# Fitting an antibody Fv to the rings and charges of a glutaredoxin

This site on a glutaredoxin from the FCB group of bacteria posed a problem of mixed chemistry. Aromatic rings and a proline lay among acidic, basic and amide side chains, so a binder had to cover nonpolar surface without cutting polar groups off from water or a partner.

Target sequence: MPKLKLYTKSYCPYCDQARMILESAGVSNYEEISIDGNQLTMRKELFKLTGGRWDVPQAFVDDRYIGDDDDLRRLANTGELSQMLD

Starting antibody Fv: VH: QVQLQQSGPRLVRPSQTLSLTCAISGDSSSKGKIYWSWIRQSPSRGLEWLGRTLIFLGQYNYYAVSVKSRITVNPDTSRNQFTLQLNSVTPEDTALYYCARSLDISKTDFIDDYWGQGTLVTVSS VL: QSALTQPASVSGSPGQSITISCTGTSSDVIDDSPVSWYQQHPDKAPKVLLYDHNKRPSGVSSRFSGSKSGNTASLTISGLQAEDQADYHCSSLDVEDLEVFGGGTKLTVL

This is the structural model for those sequences.
Amino acid sequence: MPKLKLYTKSYCPYCDQARMILESAGVSNYEEISIDGNQLTMRKELFKLTGGRWDVPQAFVDDRYIGDDDDLRRLANTGELSQMLD
Amino acid sequence: QVQLQQSGPRLVRPSQTLSLTCAISGDSSSKGKIYWSWIRQSPSRGLEWLGRTLIFLGQYNYYAVSVKSRITVNPDTSRNQFTLQLNSVTPEDTALYYCARSLDISKTDFIDDYWGQGTLVTVSS
Amino acid sequence: QSALTQPASVSGSPGQSITISCTGTSSDVIDDSPVSWYQQHPDKAPKVLLYDHNKRPSGVSSRFSGSKSGNTASLTISGLQAEDQADYHCSSLDVEDLEVFGGGTKLTVL
Repeated sequence: MPKLKLYTKSYCPYCDQARMILESAGVSNYEEISIDGNQLTMRKELFKLTGGRWDVPQAFVDDRYIGDDDDLRRLANTGELSQMLD
Repeated sequence: QVQLQQSGPRLVRPSQTLSLTCAISGDSSSKGKIYWSWIRQSPSRGLEWLGRTLIFLGQYNYYAVSVKSRITVNPDTSRNQFTLQLNSVTPEDTALYYCARSLDISKTDFIDDYWGQGTLVTVSS
Repeated sequence: QSALTQPASVSGSPGQSITISCTGTSSDVIDDSPVSWYQQHPDKAPKVLLYDHNKRPSGVSSRFSGSKSGNTASLTISGLQAEDQADYHCSSLDVEDLEVFGGGTKLTVL
């Protein structure tokens, strides 16, 4: 079954928005990976995994990068997000 | 166009609270996230960001480590203004204080695009 | 001491190009963080010149350009003019999204 991973941090407006987008799209079974307490190391890893982004939130489906919260909104609005998770 | 107008006392005694107000006028609409910020400037430390606040799905406050135990930035949307409170001031807090609009155009683009006129605050006995 | 290091002063003659550097420590992560540049004339508030290291707001001359490599960002002013004499500040966000400013650079046009 496809699995969504969401990289986040605490005290993050965009991360809160991403969680709301996923909730509104009916996506409740995802892994949230917090960068709290290890931000420098984990931001460098995100930079590698995304090919250039160090900021959060960032989302992956089965280790394929699918984007940030703006991308999640677009994917949810087009129905592509639910297709990726079927 | 956004205009920021500062007000508040210019002389504060040591150990007291520095309180400044920034009134916002004009069209503040933007595609990005809008923060309301306080920044100060002194000859010894240059520009020093103090803190900012955002109302977005709740209130988010960000404070510089150097002042976070003493600072509060509060929005007052009913009066279209925001305030700085800096407690327990010392002469080291003497500086030119600016309020500013900070804009996050994208998650990695952050600018202070509108600034108040500045208020020179002296902390002295 | 600032987490962003700028030279205290630079100078140039009209028509020349000059470059002002802004170097961060690993804790500031300039390599991956947004960098902005501000111009400040005497007795005036700073004005944004560049954001995201090389983007110009509307109304800023193309004589101002920027670059970033590793932990160093650079502001270049080409075709130097007398009115470019001012203080120049860089800024960035640290990993906790807290803003930091460089110490500032005084540009003198000779």

All structures and binding outcomes here were computed, and none was measured. Numbering runs sequentially along each chain rather than following an antibody scheme. Binder residues are labelled heavy-chain or light-chain, and unlabelled residues belong to the target. Each mutant was built on and compared with the parent sequence, meaning the best design up to that point.

## The Tyr11 to Gln17 stretch and the heavy-chain loops

Carrying heavy-chain D104E, the Fv was predicted to be a stronger binder than the starting design. The aspartate in CDR-H3 had hydrogen-bonded to Tyr14, and glutamate kept that bond while also packing against the tyrosine. Its extra methylene may have let the carboxylate reach its partner more comfortably. Elsewhere, the hydrogen bond to Tyr11 passed from heavy-chain Asn61 to heavy-chain Tyr62. This mutant became the parent sequence.

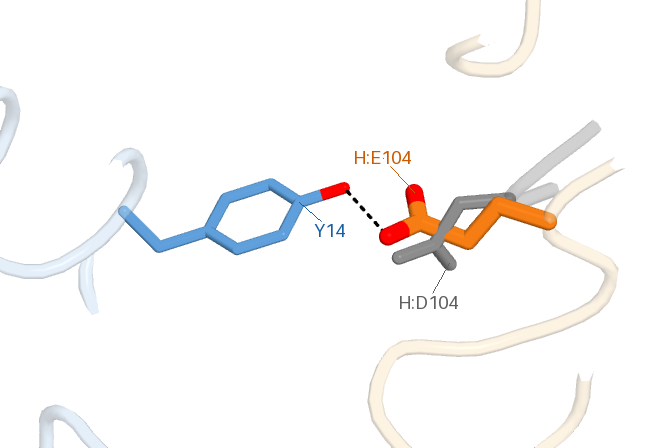
Heavy-chain D104E beside Tyr14, with the old side chain in gray, the new one in orange and the target in blue. Here and below, any dashes link polar atoms that lie close in one sampled model; a bond that most other predictions lack is treated as absent in the text.

Against the parent sequence, heavy-chain Y60H and E104W with light-chain P34W lost heavily on predicted binding. Heavy-chain Tyr60 had covered Cys12 and Pro13 and hydrogen-bonded to Asp16, heavy-chain Glu104 had held Tyr14, and light-chain Pro34 had only grazed Trp54. The mutant could not be placed reliably on the target. Two bulky tryptophans may have crowded the interface, but no single change could be blamed.

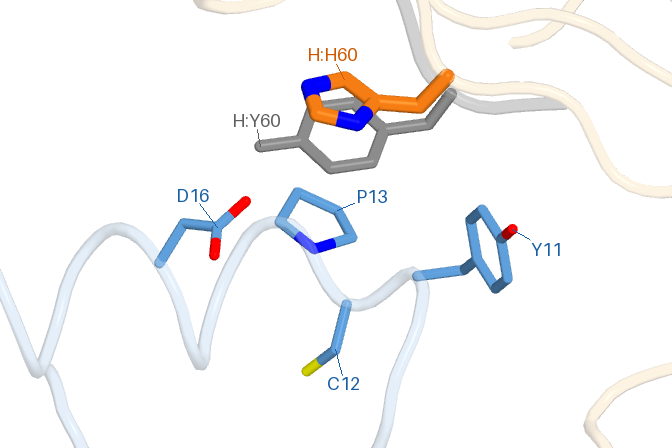
Heavy-chain Y60H laid onto the parent's pose, near Tyr11, Cys12, Pro13 and Asp16.

With heavy-chain Y60L alone, the modelled complex seemed far more loosely bound. Leucine at this CDR-H2 position still met Pro13 but gave up Cys12 and the hydrogen bond to Asp16. Heavy-chain Leu54 and Phe56 also came away from Pro13. Hydrophobicity was apparently insufficient here, perhaps because a branched side chain lacks the flat face that an aromatic ring offers a proline.

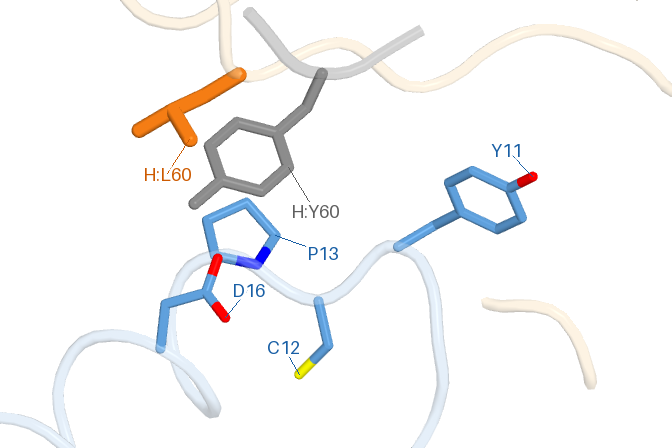
Heavy-chain Y60L among Tyr11, Cys12, Pro13 and Asp16.

The mutant combining heavy-chain E104V and K107V with light-chain V95H was predicted to bind much less strongly. In the parent sequence, heavy-chain Lys107 lay against Tyr14 and Asp55 and formed salt bridges with Asp68 and Asp69. Light-chain Val95 touched Leu40 and made a backbone hydrogen bond with Arg43. No trustworthy pose emerged for the mutant. Valines could supply neither the salt bridges nor the glutamate's bond to Tyr14, a plausible cost that could not be separated from that of the histidine.

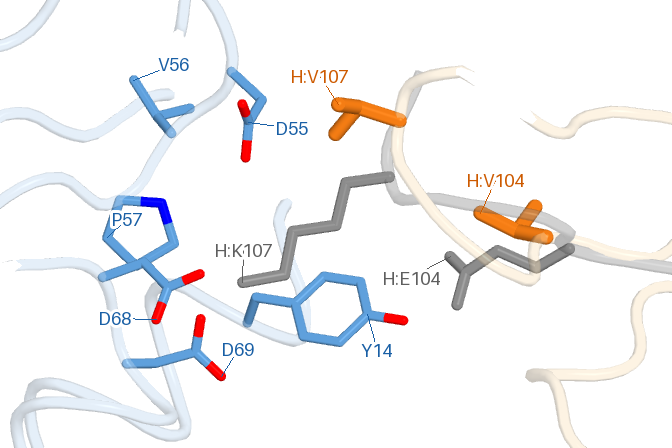
Heavy-chain K107V and E104V laid onto the parent's pose, with Tyr14, Asp55, Val56, Pro57, Asp68 and Asp69.

## CDR-H2 at Pro13 and Gln17

Heavy-chain I55H, F56Y and L57Y together were expected to make binding stronger. Heavy-chain position 55 had no lasting contact before or after. Heavy-chain Tyr56 lay on Tyr14 and Gln17, where phenylalanine had met Pro13 and Gln17. Heavy-chain Tyr57 touched only Gln17, whereas leucine had also reached Asp16 and Met20, and heavy-chain Asn61 regained its backbone bond with Tyr11. Rings with polar tips may suit this partly polar helix, although the gain belonged to the group. All three changes were carried forward.

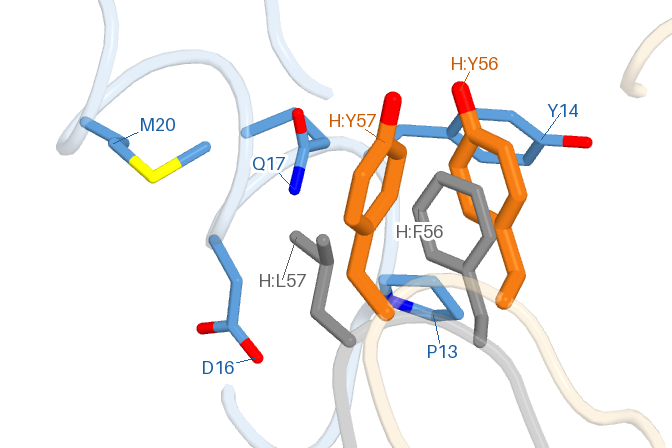
Heavy-chain F56Y and L57Y alongside Pro13, Tyr14, Asp16, Gln17 and Met20.

In a word, the prediction for heavy-chain Y60D was worse, and by a wide margin. Aspartate retained contact with Pro13 but lost the packing on Tyr11 and the bond to Asp16, while heavy-chain Tyr56 and Tyr57 let go of Gln17. As with leucine, removing the ring seemed to unsettle the wider loop, and a negative charge near Asp16 may have added repulsion.

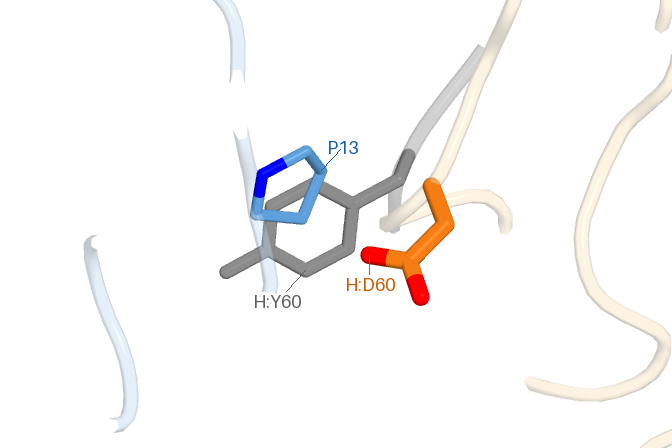
Heavy-chain Y60D at Pro13, with the old binder laid onto the new pose.

## Tyr14 and the Gln39 to Arg43 helix

Carrying heavy-chain E104D with light-chain I30L and E96N, the Fv was computed to be a weaker binder than the parent sequence. The aspartate still bonded to Tyr14, and the leucine in CDR-L1 added Leu40 to the isoleucine's contacts with Arg43 and Trp54. The asparagine in CDR-L3 kept a hydrogen bond to Gln39 but no longer packed against it. Reversing the earlier glutamate gain was a reasonable suspect, though this mutant did not isolate it.

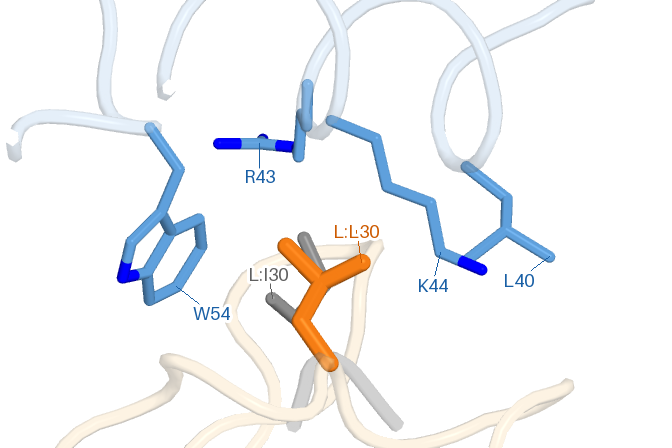
Light-chain I30L with Leu40, Arg43, Lys44 and Trp54.

Against the parent sequence, heavy-chain K33F and Y56L with light-chain D97W lost a great deal of predicted binding. Heavy-chain Lys33, in CDR-H1, and heavy-chain Tyr56 had both rested on Tyr14, and light-chain Asp97 had paired with Lys9 and Arg43. The new complex was too uncertain for its contacts to be read. Losing the acid between those two basic residues could have hurt, as could reshaping the surroundings of Tyr14.

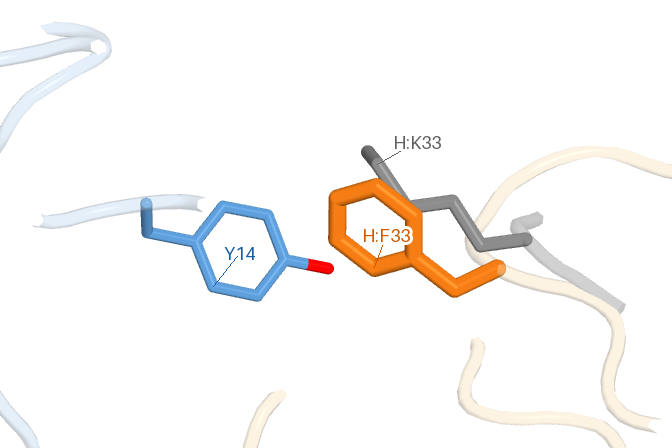
Heavy-chain K33F laid onto the parent's pose beside Tyr14.

## CDR-H2 from Tyr11 to Met20

With heavy-chain N61M, the predicted complex seemed more loosely bound. The asparagine's backbone hydrogen bond with Tyr11 gave way to a glancing contact, and heavy-chain Tyr56 and Tyr57 lost their hold on Gln17. New contacts from neighbouring residues apparently did not compensate. Because methionine has the same backbone atoms, the asparagine side chain may have acted indirectly, by supporting the shape of the loop.

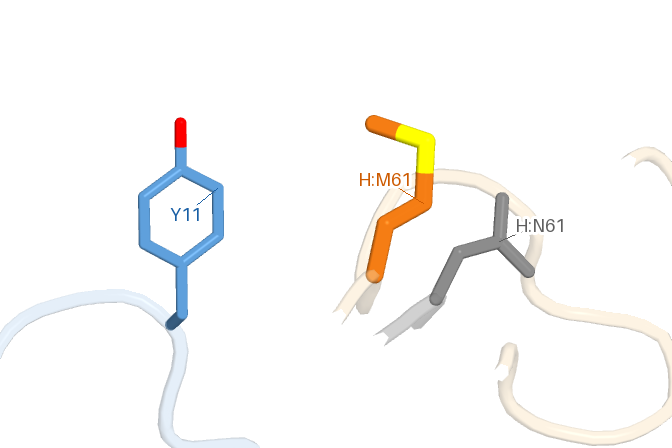
Heavy-chain N61M next to Tyr11.

The heavy-chain Y57V mutant was predicted to bind less strongly. Valine touched Met20 instead of Gln17, and heavy-chain Tyr56 picked up Pro13. This single change suggested that a broad ring against the glutamine was worth more than a small aliphatic contact with the methionine.

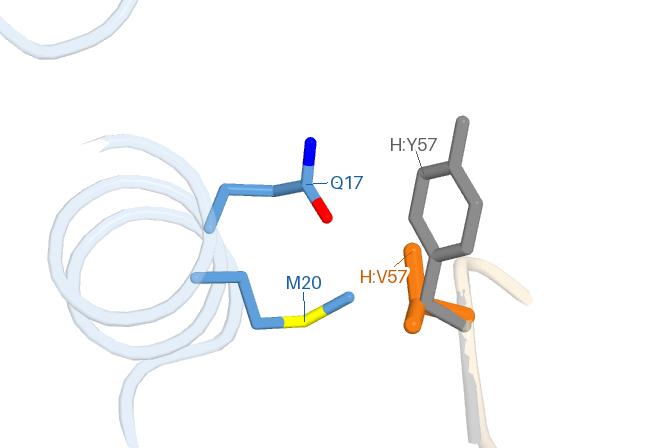
Heavy-chain Y57V with Gln17 and Met20.

## Gln39, Trp54 and contacts across both chains

Light-chain E96F was expected to make binding neither stronger nor weaker. Glutamate had both packed against Gln39 and hydrogen-bonded to it, whereas phenylalanine only packed. Either the bond contributed little, as is common where water competes, or the ring made up for it. The parent sequence was retained.

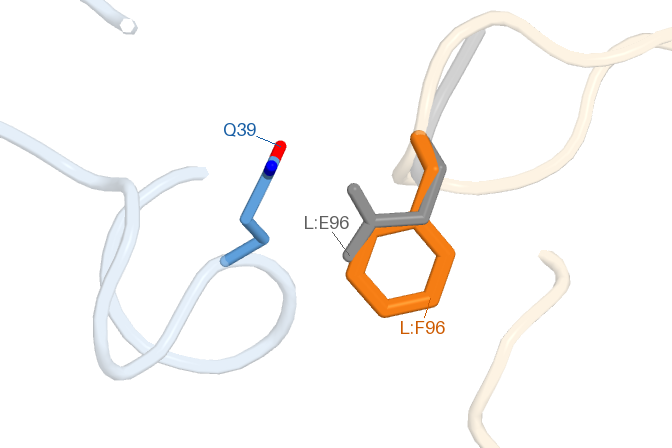
Light-chain E96F beside Gln39.

Summed up in a word, the prediction for heavy-chain Y60F with light-chain S33E and D97E was neutral. Phenylalanine stayed on Tyr11 and Pro13 without bonding to Asp16. Light-chain Glu33 added a hydrogen bond to Trp54, while light-chain Glu97 kept the Arg43 salt bridge, lost the one to Lys9 and leaned on Arg43 and Trp54. Set beside the leucine and aspartate mutants, this suggested that the ring of heavy-chain Tyr60 mattered more than its hydroxyl, although the light-chain changes could have masked a cost. None of the three was kept.

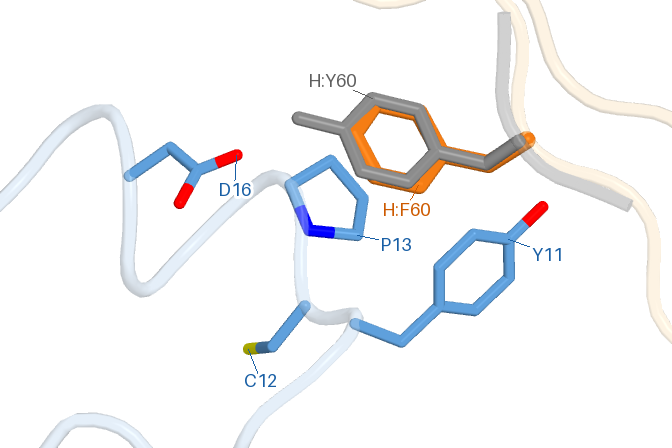
Heavy-chain Y60F with Tyr11, Cys12, Pro13 and Asp16.

Carrying heavy-chain Y57T and T108D with light-chain I30L, the Fv was predicted to be a far weaker binder than the parent sequence. Heavy-chain Tyr57 had covered Gln17, heavy-chain Thr108 had sat against Trp54 and Asp55, and light-chain Ile30 had touched Arg43 and Trp54. Modelling gave no dependable arrangement for the mutant. Placing an acid beside Asp55 and removing the ring from Gln17 were both plausible causes.

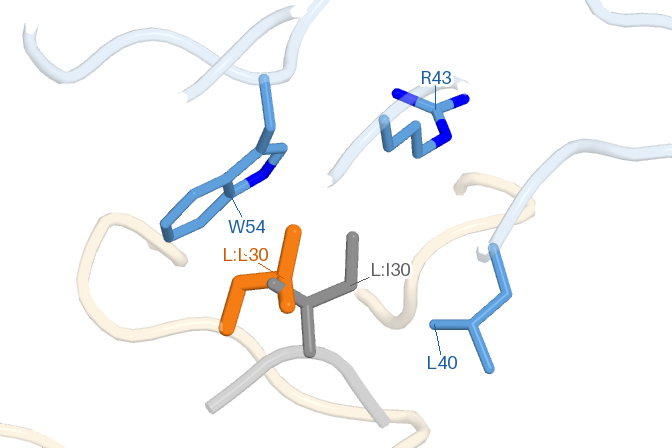
Light-chain I30L near Leu40, Arg43 and Trp54.

Against the parent sequence, heavy-chain K33R and Y57N with light-chain D32K lost badly on computed binding. The arginine met Pro13 where lysine had met Tyr14, and the asparagine left Gln17 without finding another steady partner. Light-chain Lys32 kept Phe47 and added Trp54, but brought positive charge to a region already rich in it. Heavy-chain Tyr56 also lost Tyr14 and Gln17, and heavy-chain Asn61 its bond to Tyr11, so a loosened CDR-H2 may have accounted for much of the decline.

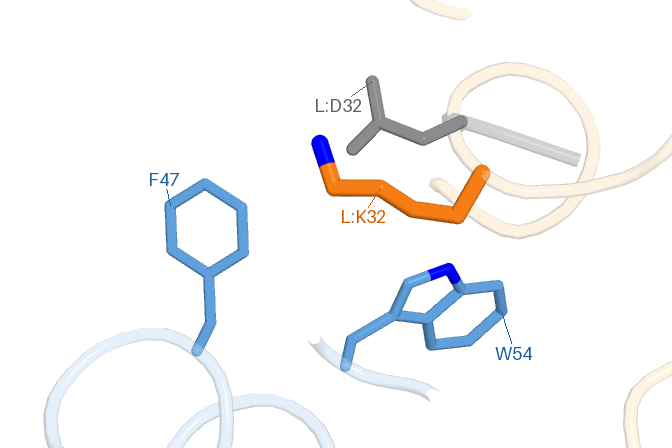
Light-chain D32K with Phe47 and Trp54, with the old binder laid onto the new pose.

With light-chain I30L, S33A and E96Y, the modelled complex seemed more tightly bound. Leucine stayed on Trp54 and exchanged Arg43 for Lys44, while alanine preserved the serine's contact with Trp54. Tyrosine packed against Gln39 without the glutamate's hydrogen bond, and heavy-chain Tyr56 gained Pro13. A less polar surface against the tryptophan may have helped. Still, light-chain I30L had also appeared in losing mutants, and a phenylalanine facing Gln39 had only tied, so credit went to the combination, which was kept.

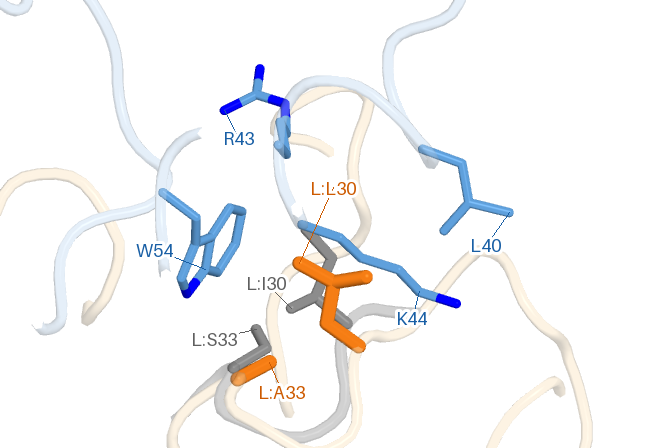
Light-chain I30L and S33A with Leu40, Arg43, Lys44 and Trp54.

## The interface as a whole

That last mutant was the best design overall and was predicted to bind far better than the start. It combined heavy-chain I55H, F56Y, L57Y and D104E with light-chain I30L, S33A and E96Y, and its interface was modelled with confidence.

Final sequence: VH: QVQLQQSGPRLVRPSQTLSLTCAISGDSSSKGKIYWSWIRQSPSRGLEWLGRTLHYYGQYNYYAVSVKSRITVNPDTSRNQFTLQLNSVTPEDTALYYCARSLEISKTDFIDDYWGQGTLVTVSS VL: QSALTQPASVSGSPGQSITISCTGTSSDVLDDAPVSWYQQHPDKAPKVLLYDHNKRPSGVSSRFSGSKSGNTASLTISGLQAEDQADYHCSSLDVYDLEVFGGGTKLTVL

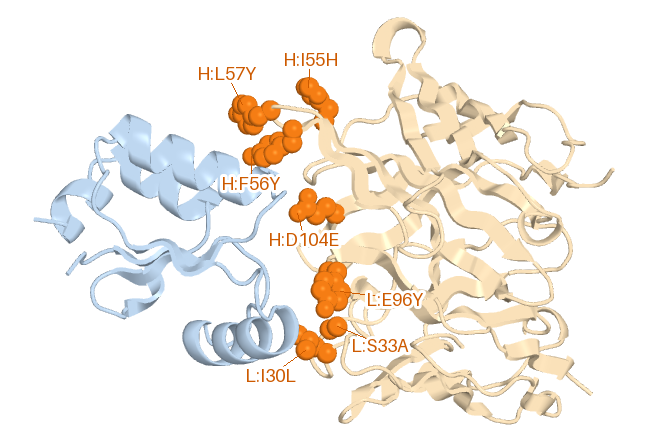
The final complex, with the target in pale blue, the binder in pale orange and side chains that differ from the start as orange spheres.

The predictions favored an aromatic CDR-H2 over the stretch from Tyr11 to Gln17. Single changes supported tyrosine at heavy-chain position 60, against Tyr11 and Pro13, and at heavy-chain position 57, against Gln17. Phenylalanine may also serve at the former. They likewise supported heavy-chain Asn61 beside Tyr11, and glutamate over aspartate at heavy-chain position 104 for reaching Tyr14.

On the weaker evidence of grouped changes, the predictions favored heavy-chain Lys33 and Tyr56 around Tyr14, heavy-chain Lys107 opposite Asp68 and Asp69, and an acid at light-chain position 97 facing Arg43. Trp54 appeared well served by uncharged neighbours, namely heavy-chain Thr108 and light-chain Leu30 and Ala33. Light-chain position 96 accepted either glutamate or an aromatic ring against Gln39.

The clearest thing to avoid was trading heavy-chain Tyr57 or Tyr60 for a smaller, nonaromatic side chain. The predictions also disfavored combinations that stripped heavy-chain Lys107 or light-chain Asp97 of its charge, set an acid against Asp55, or introduced tryptophans into the interface.